# PCRF domain-containing protein (Bacteroidales): a minibinder, mutation by mutation

Target, PCRF domain-containing protein: MITQEQLKETAERTEALHRYLDIDSKKIEVEEEELRTHVPDFWEHPKEAQAQMKKIKDLQAWIEGYAEVADAVEELTIAFEFVKEGEMDESELDALYASTIDKIERLELRNMLRREEDKLGVVLKINSGAGGTESQDWASMLMRMYLR

Starting minibinder: SEEQRRREIRELLATFRRMRRLQKQLKKMAKRALGARGAGIDVDDDVPFDMAELDRLFDEAGLEGDVLARKILKKLRKLLAKAKAIMRRLEAMQ

The two are predicted to dock like this:
Amino acid sequence: MITQEQLKETAERTEALHRYLDIDSKKIEVEEEELRTHVPDFWEHPKEAQAQMKKIKDLQAWIEGYAEVADAVEELTIAFEFVKEGEMDESELDALYASTIDKIERLELRNMLRREEDKLGVVLKINSGAGGTESQDWASMLMRMYLR
Amino acid sequence: SEEQRRREIRELLATFRRMRRLQKQLKKMAKRALGARGAGIDVDDDVPFDMAELDRLFDEAGLEGDVLARKILKKLRKLLAKAKAIMRRLEAMQ
């Protein structure tokens, strides 16, 4: 059976992800970007509209990824209480813990790869002088390599 | 006695708080499983307790295969029965 310290660690790692991913700011930004899609002229500039819809989708993906982790930790906390009360088996709790850790680690890895992607984009842009379209391909390759 | 009555009120309030916490979690699980069909599910902490709604959502979301969801629903029934018993004892003390 997992320990209370292991449970506390999952909550701490989740709180750290909330801060590193800047979830509260992303939620505000999504609301603002969605309001902009409701102006009458929004679709008159299709490339700008597509870029804005992609930005919204990317922000929502991060928010949803964090929510999945946060929900898993909440469920783990309840399961821990149930085991202490004799309402749930230790093996069921341990399985839920393993699943929760996997979700935390995947989001942590995704965040780490995003930060490396940002660094690569800046370096290539400076060196090429014209911008780093190729840096996006490199970052996609790294992400596929680490998430596989 | 007045001490016994105060103890029962504290126990009832604690029972209600736990019921609301578990209701919220079960609704979150149902909302997640239903996707777009779950958009109307209110998961706020201050939503009134509604066992019939929880039973409906559990069935509609197909949560019978979820071990934690089954345990939550079972615990909610126990807590509701406990709350009713406490309320009956408090009525008898008047």

Every structure and binding effect below is a computer prediction; nothing here was measured at the bench.

## Helix 1 and the E64 loop

The first mutant is R18K+R21Y, both on helix 1 of the binder. In the parent sequence, R18 forms salt bridges with the target's E81 and E85, and R21 forms one with E81. The mutant ranks worse, so the parent stays. Neither new side chain is placed reliably enough to read its contacts. Tyrosine has no positive charge to offer E81, which may be part of the problem, but the pair can't be separated.

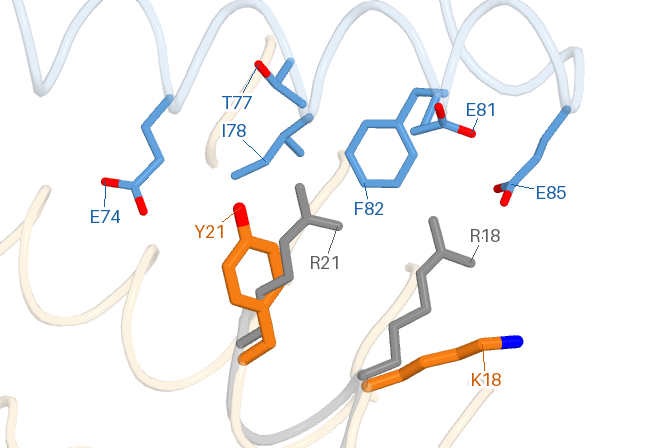
Close-up of R18K and R21Y, with the old side chains in gray, the new ones in orange and target residues E74, T77, I78, E81, F82 and E85 in blue. Each close-up shows one of several predicted models, with close polar atoms joined by dashes; the text follows the consensus of the predictions, so the two can differ.

Next is E64Q, in a binder loop. E64 has no lasting contact with the target. Predicted affinity is essentially unchanged, and the parent is kept. Q64 makes no lasting contact either, so removing this charge probably has little to act on.

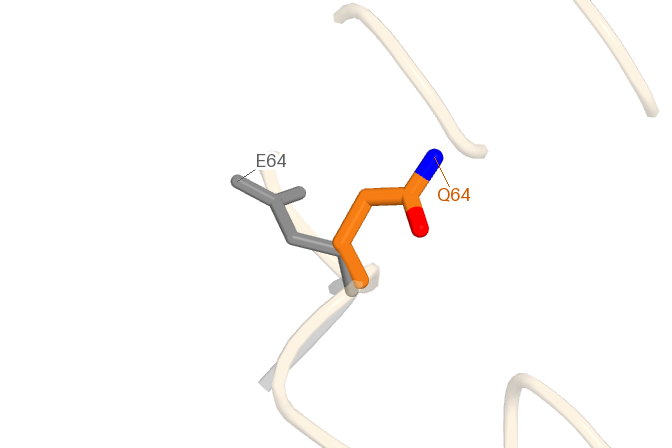
Close-up of E64Q, where no target residue is close enough to be drawn.

Q25R returns to helix 1. Q25 hydrogen-bonds to the target's E75 and rests against E75 and I78. This mutant ranks better and becomes the new parent. R25 forms salt bridges with D71 and E75 and lies against E74, E75 and I78, while the neighboring K28 loses its salt bridge with D71. The likely gain is a positive charge placed among acidic residues.

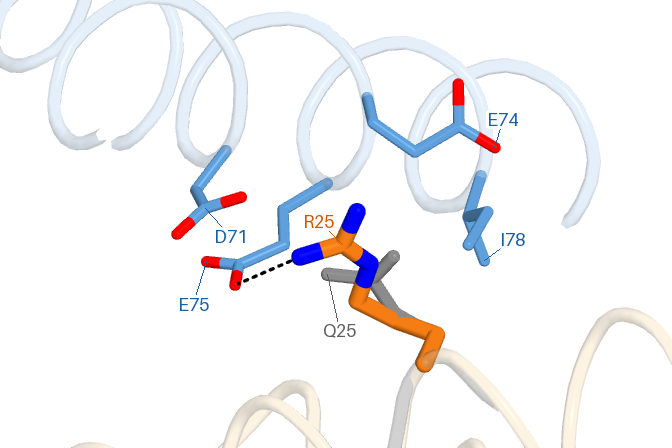
Close-up of Q25R with target residues D71, E74, E75 and I78.

## Where helix 1 and helix 3 share the target

R21K+L68F changes one residue on each helix. R21 now bridges the target's E74 and E81, and L68 on helix 3 sits against E75, A79, F82 and M88. Predicted affinity decreases sharply, and the parent stays. The modelled positions of K21 and F68 are too uncertain to interpret. Lysine keeps the charge, so charge alone can't account for the drop; the bulkier phenylalanine may fit poorly.

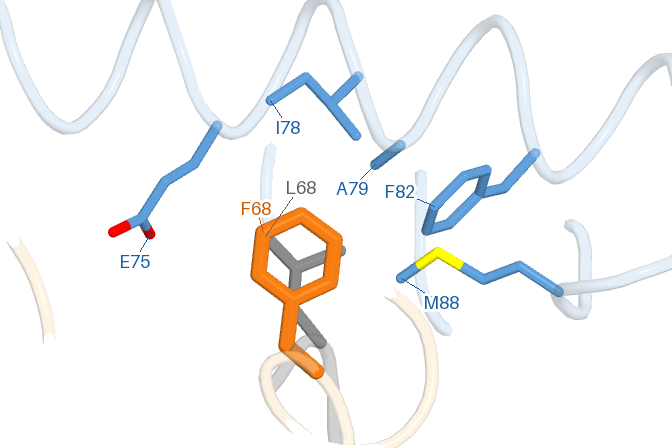
Close-up of L68F with target residues E75, I78, A79, F82 and M88.

R25A+K71A shortens two long side chains. R25 holds the contacts described above, and K71 on helix 3 lies against the target's F82 and M88. The mutant ranks better and is carried forward. A25 has only a marginal contact with I78, and A71 still touches F82. Elsewhere, K28 regains D71, as both a salt bridge and a close contact, and V67 reaches M88. One possible reading is that R25 had been competing with K28 for D71, though K71A could equally be responsible for the gain.

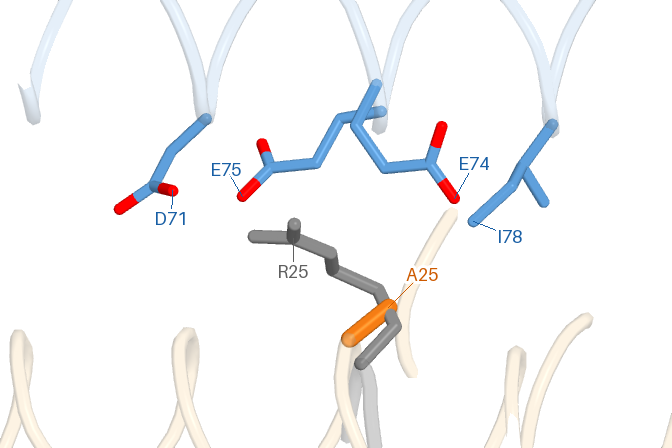
Close-up of R25A with target residues D71, E74, E75 and I78.

R21L+V67K swaps a charged residue for a greasy one on helix 1 and does the reverse on helix 3. R21 bridges E74 and E81; V67 sits against the target's M88 and E92. Predicted binding is greatly reduced, and the parent stays. L21 rests on I78, and K67 keeps E92 but not M88. K28 picks up a salt bridge with E74, while K75 loses its contacts with E87. Leucine can't pair with the acids R21 was holding, which plausibly contributes.

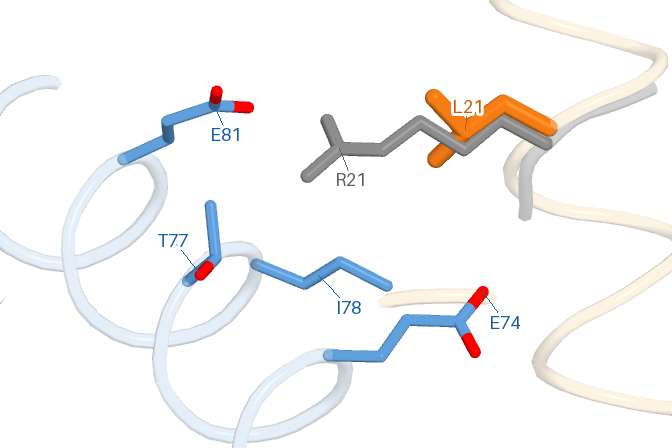
Close-up of R21L with target residues E74, T77, I78 and E81.

In R32E+A71L, the starting contacts are a salt bridge from R32 on helix 1 to the target's E75, and A71 against F82. This one ranks far worse and is dropped. Neither new residue has a dependable position in the model. E32 would bring a negative charge toward an acidic residue, a reasonable suspect, but the larger L71 may share the blame.

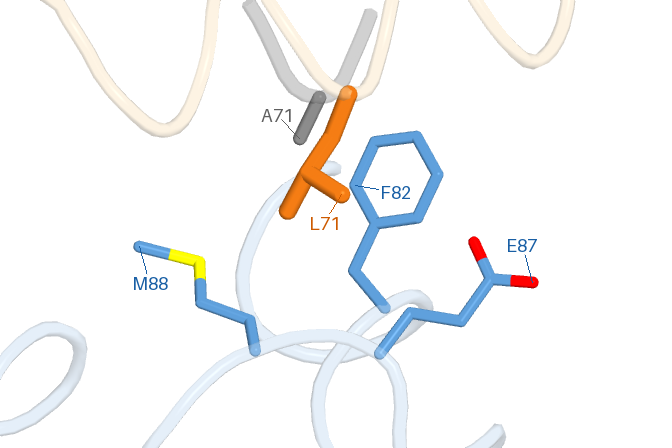
Close-up of A71L with target residues F82, E87 and M88.

A25K+L68I comes next. A25 has that marginal I78 contact, and L68 touches E75, A79, F82 and M88. Predicted affinity decreases by a large margin, so the parent remains. Yet K25 forms salt bridges with E74 and E75 and lies against both, plus I78. I68 loses F82 and gains L96. R32 also gains a salt bridge with D71 and A71 a contact with M88, while R21 loses E74, K28 its close contact with D71, and V67 loses M88. These mixed changes don't explain so large a drop.

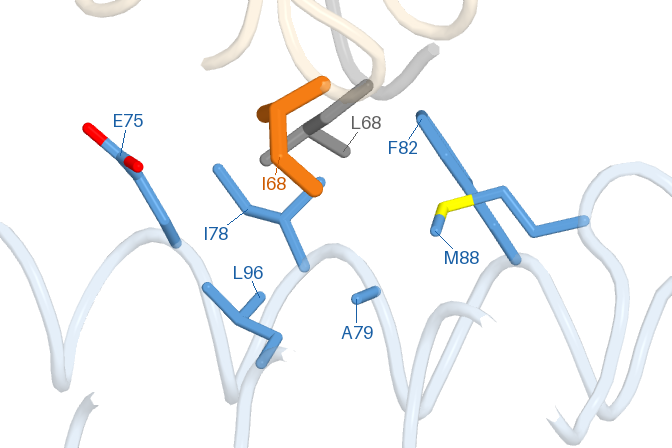
Close-up of L68I with target residues E75, I78, A79, F82, M88 and L96.

R32E+K75V tests position 32 again. R32 bridges E75; K75 on helix 3 bridges the target's E85 and E87 and lies against F82 and E87. The mutant ranks far worse, and the parent stays. E32 holds no lasting contact. V75 still touches F82 and E87 but has no charge for salt bridges, although nearby K74 gains one with E87. K28 loses its close contact with D71, and I72 loses I78. Both mutations remove a positive charge facing acids, which probably hurts.

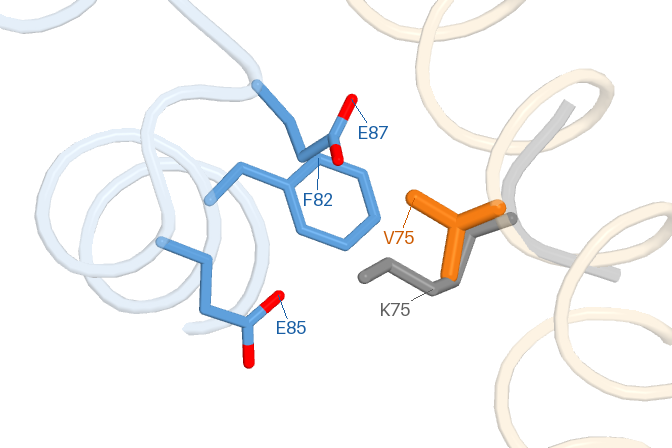
Close-up of K75V with target residues F82, E85 and E87.

## Helix 3 and its neighbors

K75W changes that lysine alone, with the same E85, E87 and F82 contacts at stake. It is expected to hurt badly, and the parent is kept. W75's position is not predicted with confidence. Tryptophan is aromatic like F82, but it can't form salt bridges with E85 and E87, and that is the simplest explanation.

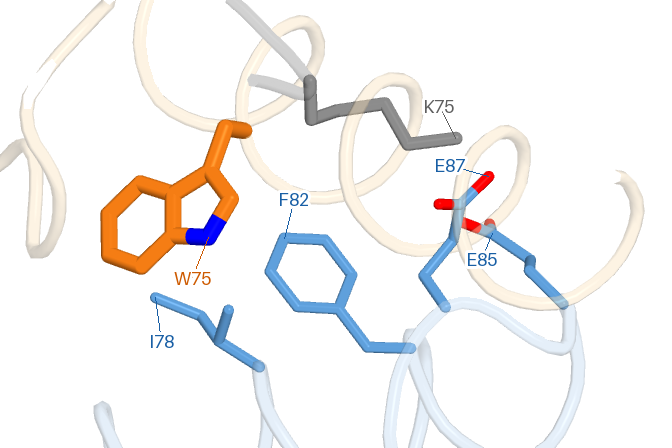
Close-up of K75W, laid onto the earlier design's pose, with target residues I78, F82, E85 and E87.

R21E+R32K revisits two helix 1 arginines: R21, bridging E74 and E81, and R32, bridging E75. Predicted binding is much weaker, and the parent stays. E21 finds no lasting contact, and K32 ends up near the target's K103, another positive charge. K28 gains a salt bridge with E74 but loses its close contact with D71; A71 gains M88, and K75 loses E87. Putting a negative charge opposite E74 and E81 is the likeliest fault, though the pair leaves that open.

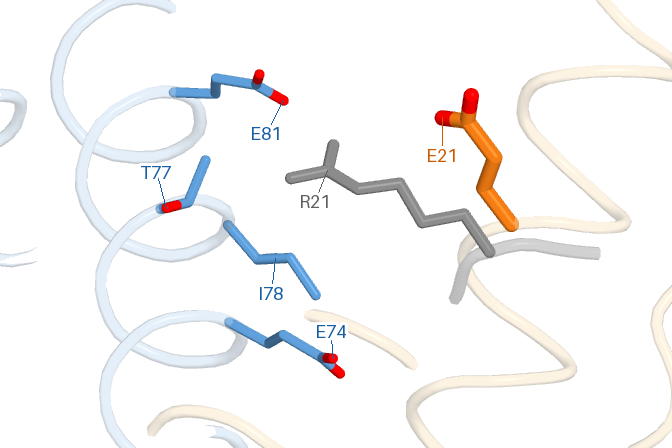
Close-up of R21E with target residues E74, T77, I78 and E81.

I72L is a single, conservative mutation on helix 3, where I72 touches the target's I78 and F82. It ranks worse, and the parent stays. L72 keeps F82 but loses I78. A71 gains a contact with M88, and K75 loses its close contact with E87. Since the two side chains are equally greasy, shape probably matters more here than hydrophobicity.

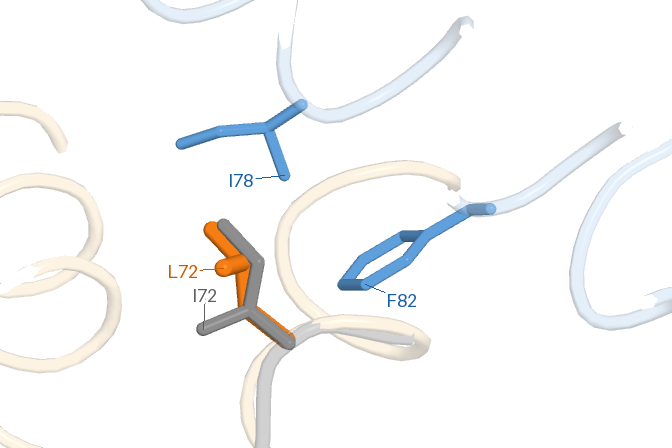
Close-up of I72L with target residues I78 and F82.

V67Y, also alone, replaces a side chain that sits against M88 and E92. Its rank is about level with the parent, which is retained. Y67 keeps both contacts and adds hydrogen bonds to the target's D89, at its backbone as well as the residue itself. The pose shifts, however, and K75 loses its close contact with E87, which may offset the gain.

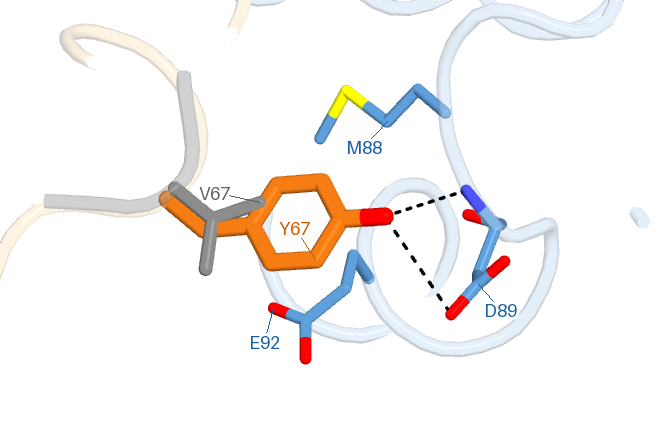
Close-up of V67Y with target residues M88, D89 and E92.

## The outer turn of helix 1, and helix 3 again

R18K+L68F pairs two mutations already seen in other company. R18 bridges E81 and E85, and L68 touches E75, A79, F82 and M88. The mutant ranks worse and is not kept. K18 has no lasting contact. F68 keeps all of L68's partners and adds I78 and L96, but V67 loses M88, I72 loses I78, and K75 loses its close contact with E87. Perhaps the larger ring gains contacts at its neighbors' expense.

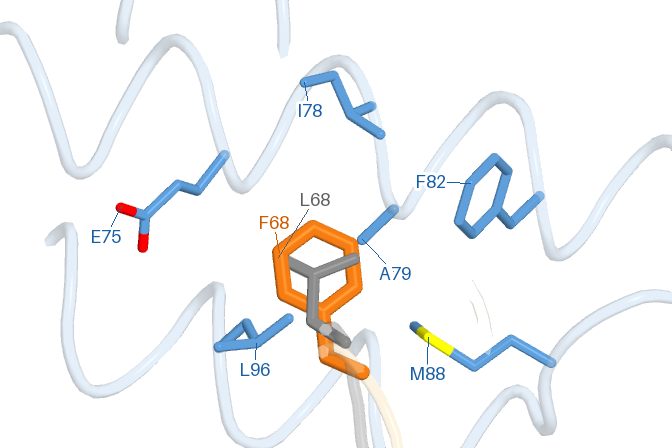
Close-up of L68F with target residues E75, I78, A79, F82, M88 and L96.

R21A+L22I trims R21, with its bridges to E74 and E81, and reshapes L22, which touches I78 and F82. Predicted affinity decreases, and the parent stays. A21 reaches nothing lasting, and I22 keeps only F82. K28 gains a salt bridge with E74, R32 one with D71, and A71 a contact with M88; K28's close contact with D71, V67's with M88 and I72's with I78 disappear. Alanine's missing charge is a plausible cause, but L22I may contribute.

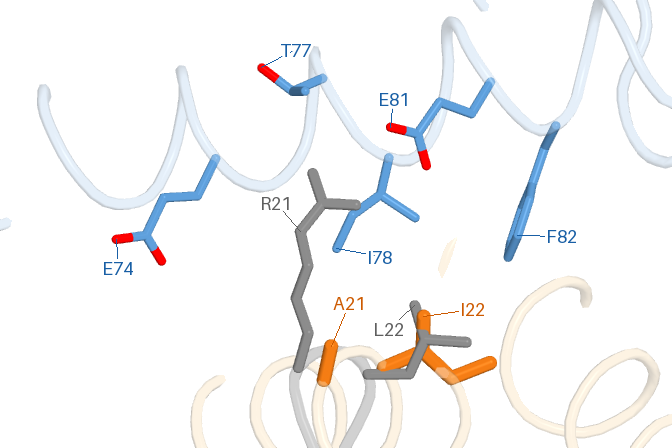
Close-up of R21A and L22I with target residues E74, T77, I78, E81 and F82.

R18Y+K74R alters R18, still bridging E81 and E85, and K74 on helix 3, which only grazes the target's E87. The mutant ranks better and becomes the parent sequence. Y18 has just slight contact with E81, F82 and E85. R74 forms a salt bridge with E87 and hydrogen-bonds to its backbone, while K75 gives up E87 but keeps E85. R74's firmer hold on E87 may account for the gain, though Y18's share is unknown.

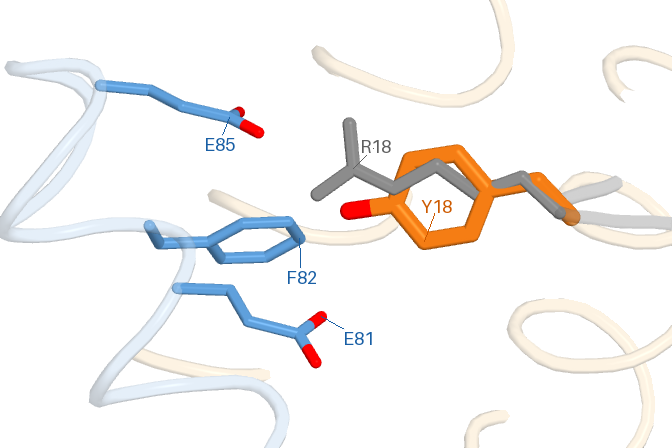
Close-up of R18Y with target residues E81, F82 and E85.

That last mutant is the best overall, and it ranks far better than the starting design. It carries R18Y, Q25A, K71A and K74R.

Final minibinder: SEEQRRREIRELLATFRYMRRLQKALKKMAKRALGARGAGIDVDDDVPFDMAELDRLFDEAGLEGDVLARAILRKLRKLLAKAKAIMRRLEAMQ

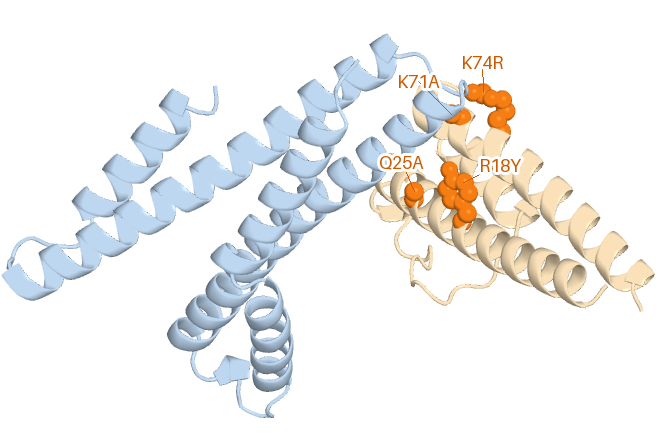
The whole final complex, with the target in pale blue, the binder in pale orange and the side chains that differ from the start as orange spheres.

## What this target wants from a binder

The predictions favor a greasy strip flanked by positive charges. On the target, I78, A79, F82 and M88 form the strip, and D71, E74, E75, E81, E85 and E87 supply the acids.

For the strip, keep leucine at 68 and isoleucine at 72. I72L ranks worse on its own; F68 and I68 also do poorly, but only in pairs. L22 looks worth keeping, on thinner evidence. Position 67 accepts valine or tyrosine, while lysine there appears only in a poor pair. Small alanine at 71 belongs to an improved pair, and leucine there to a poor one.

For the charges, K75 has the clearest support, because K75W alone is predicted to be very harmful. Arginine is favored at 21 and 32: every replacement tried ranks worse, even lysine, though always alongside another mutation. Arginine at 74 looks promising with the same caveat. K28, M29 and K78 also touch the target but were never varied.

More charge is not always better. At 25, arginine beats glutamine, yet alanine appears in a still better pair and lysine in a much worse one. At 18, losing the salt bridges is compatible with a gain when K74R comes along. Above all, avoid glutamate at 21 or 32, facing the target's acids, and don't judge a mutation by its new contacts alone, since neighbors often lose theirs.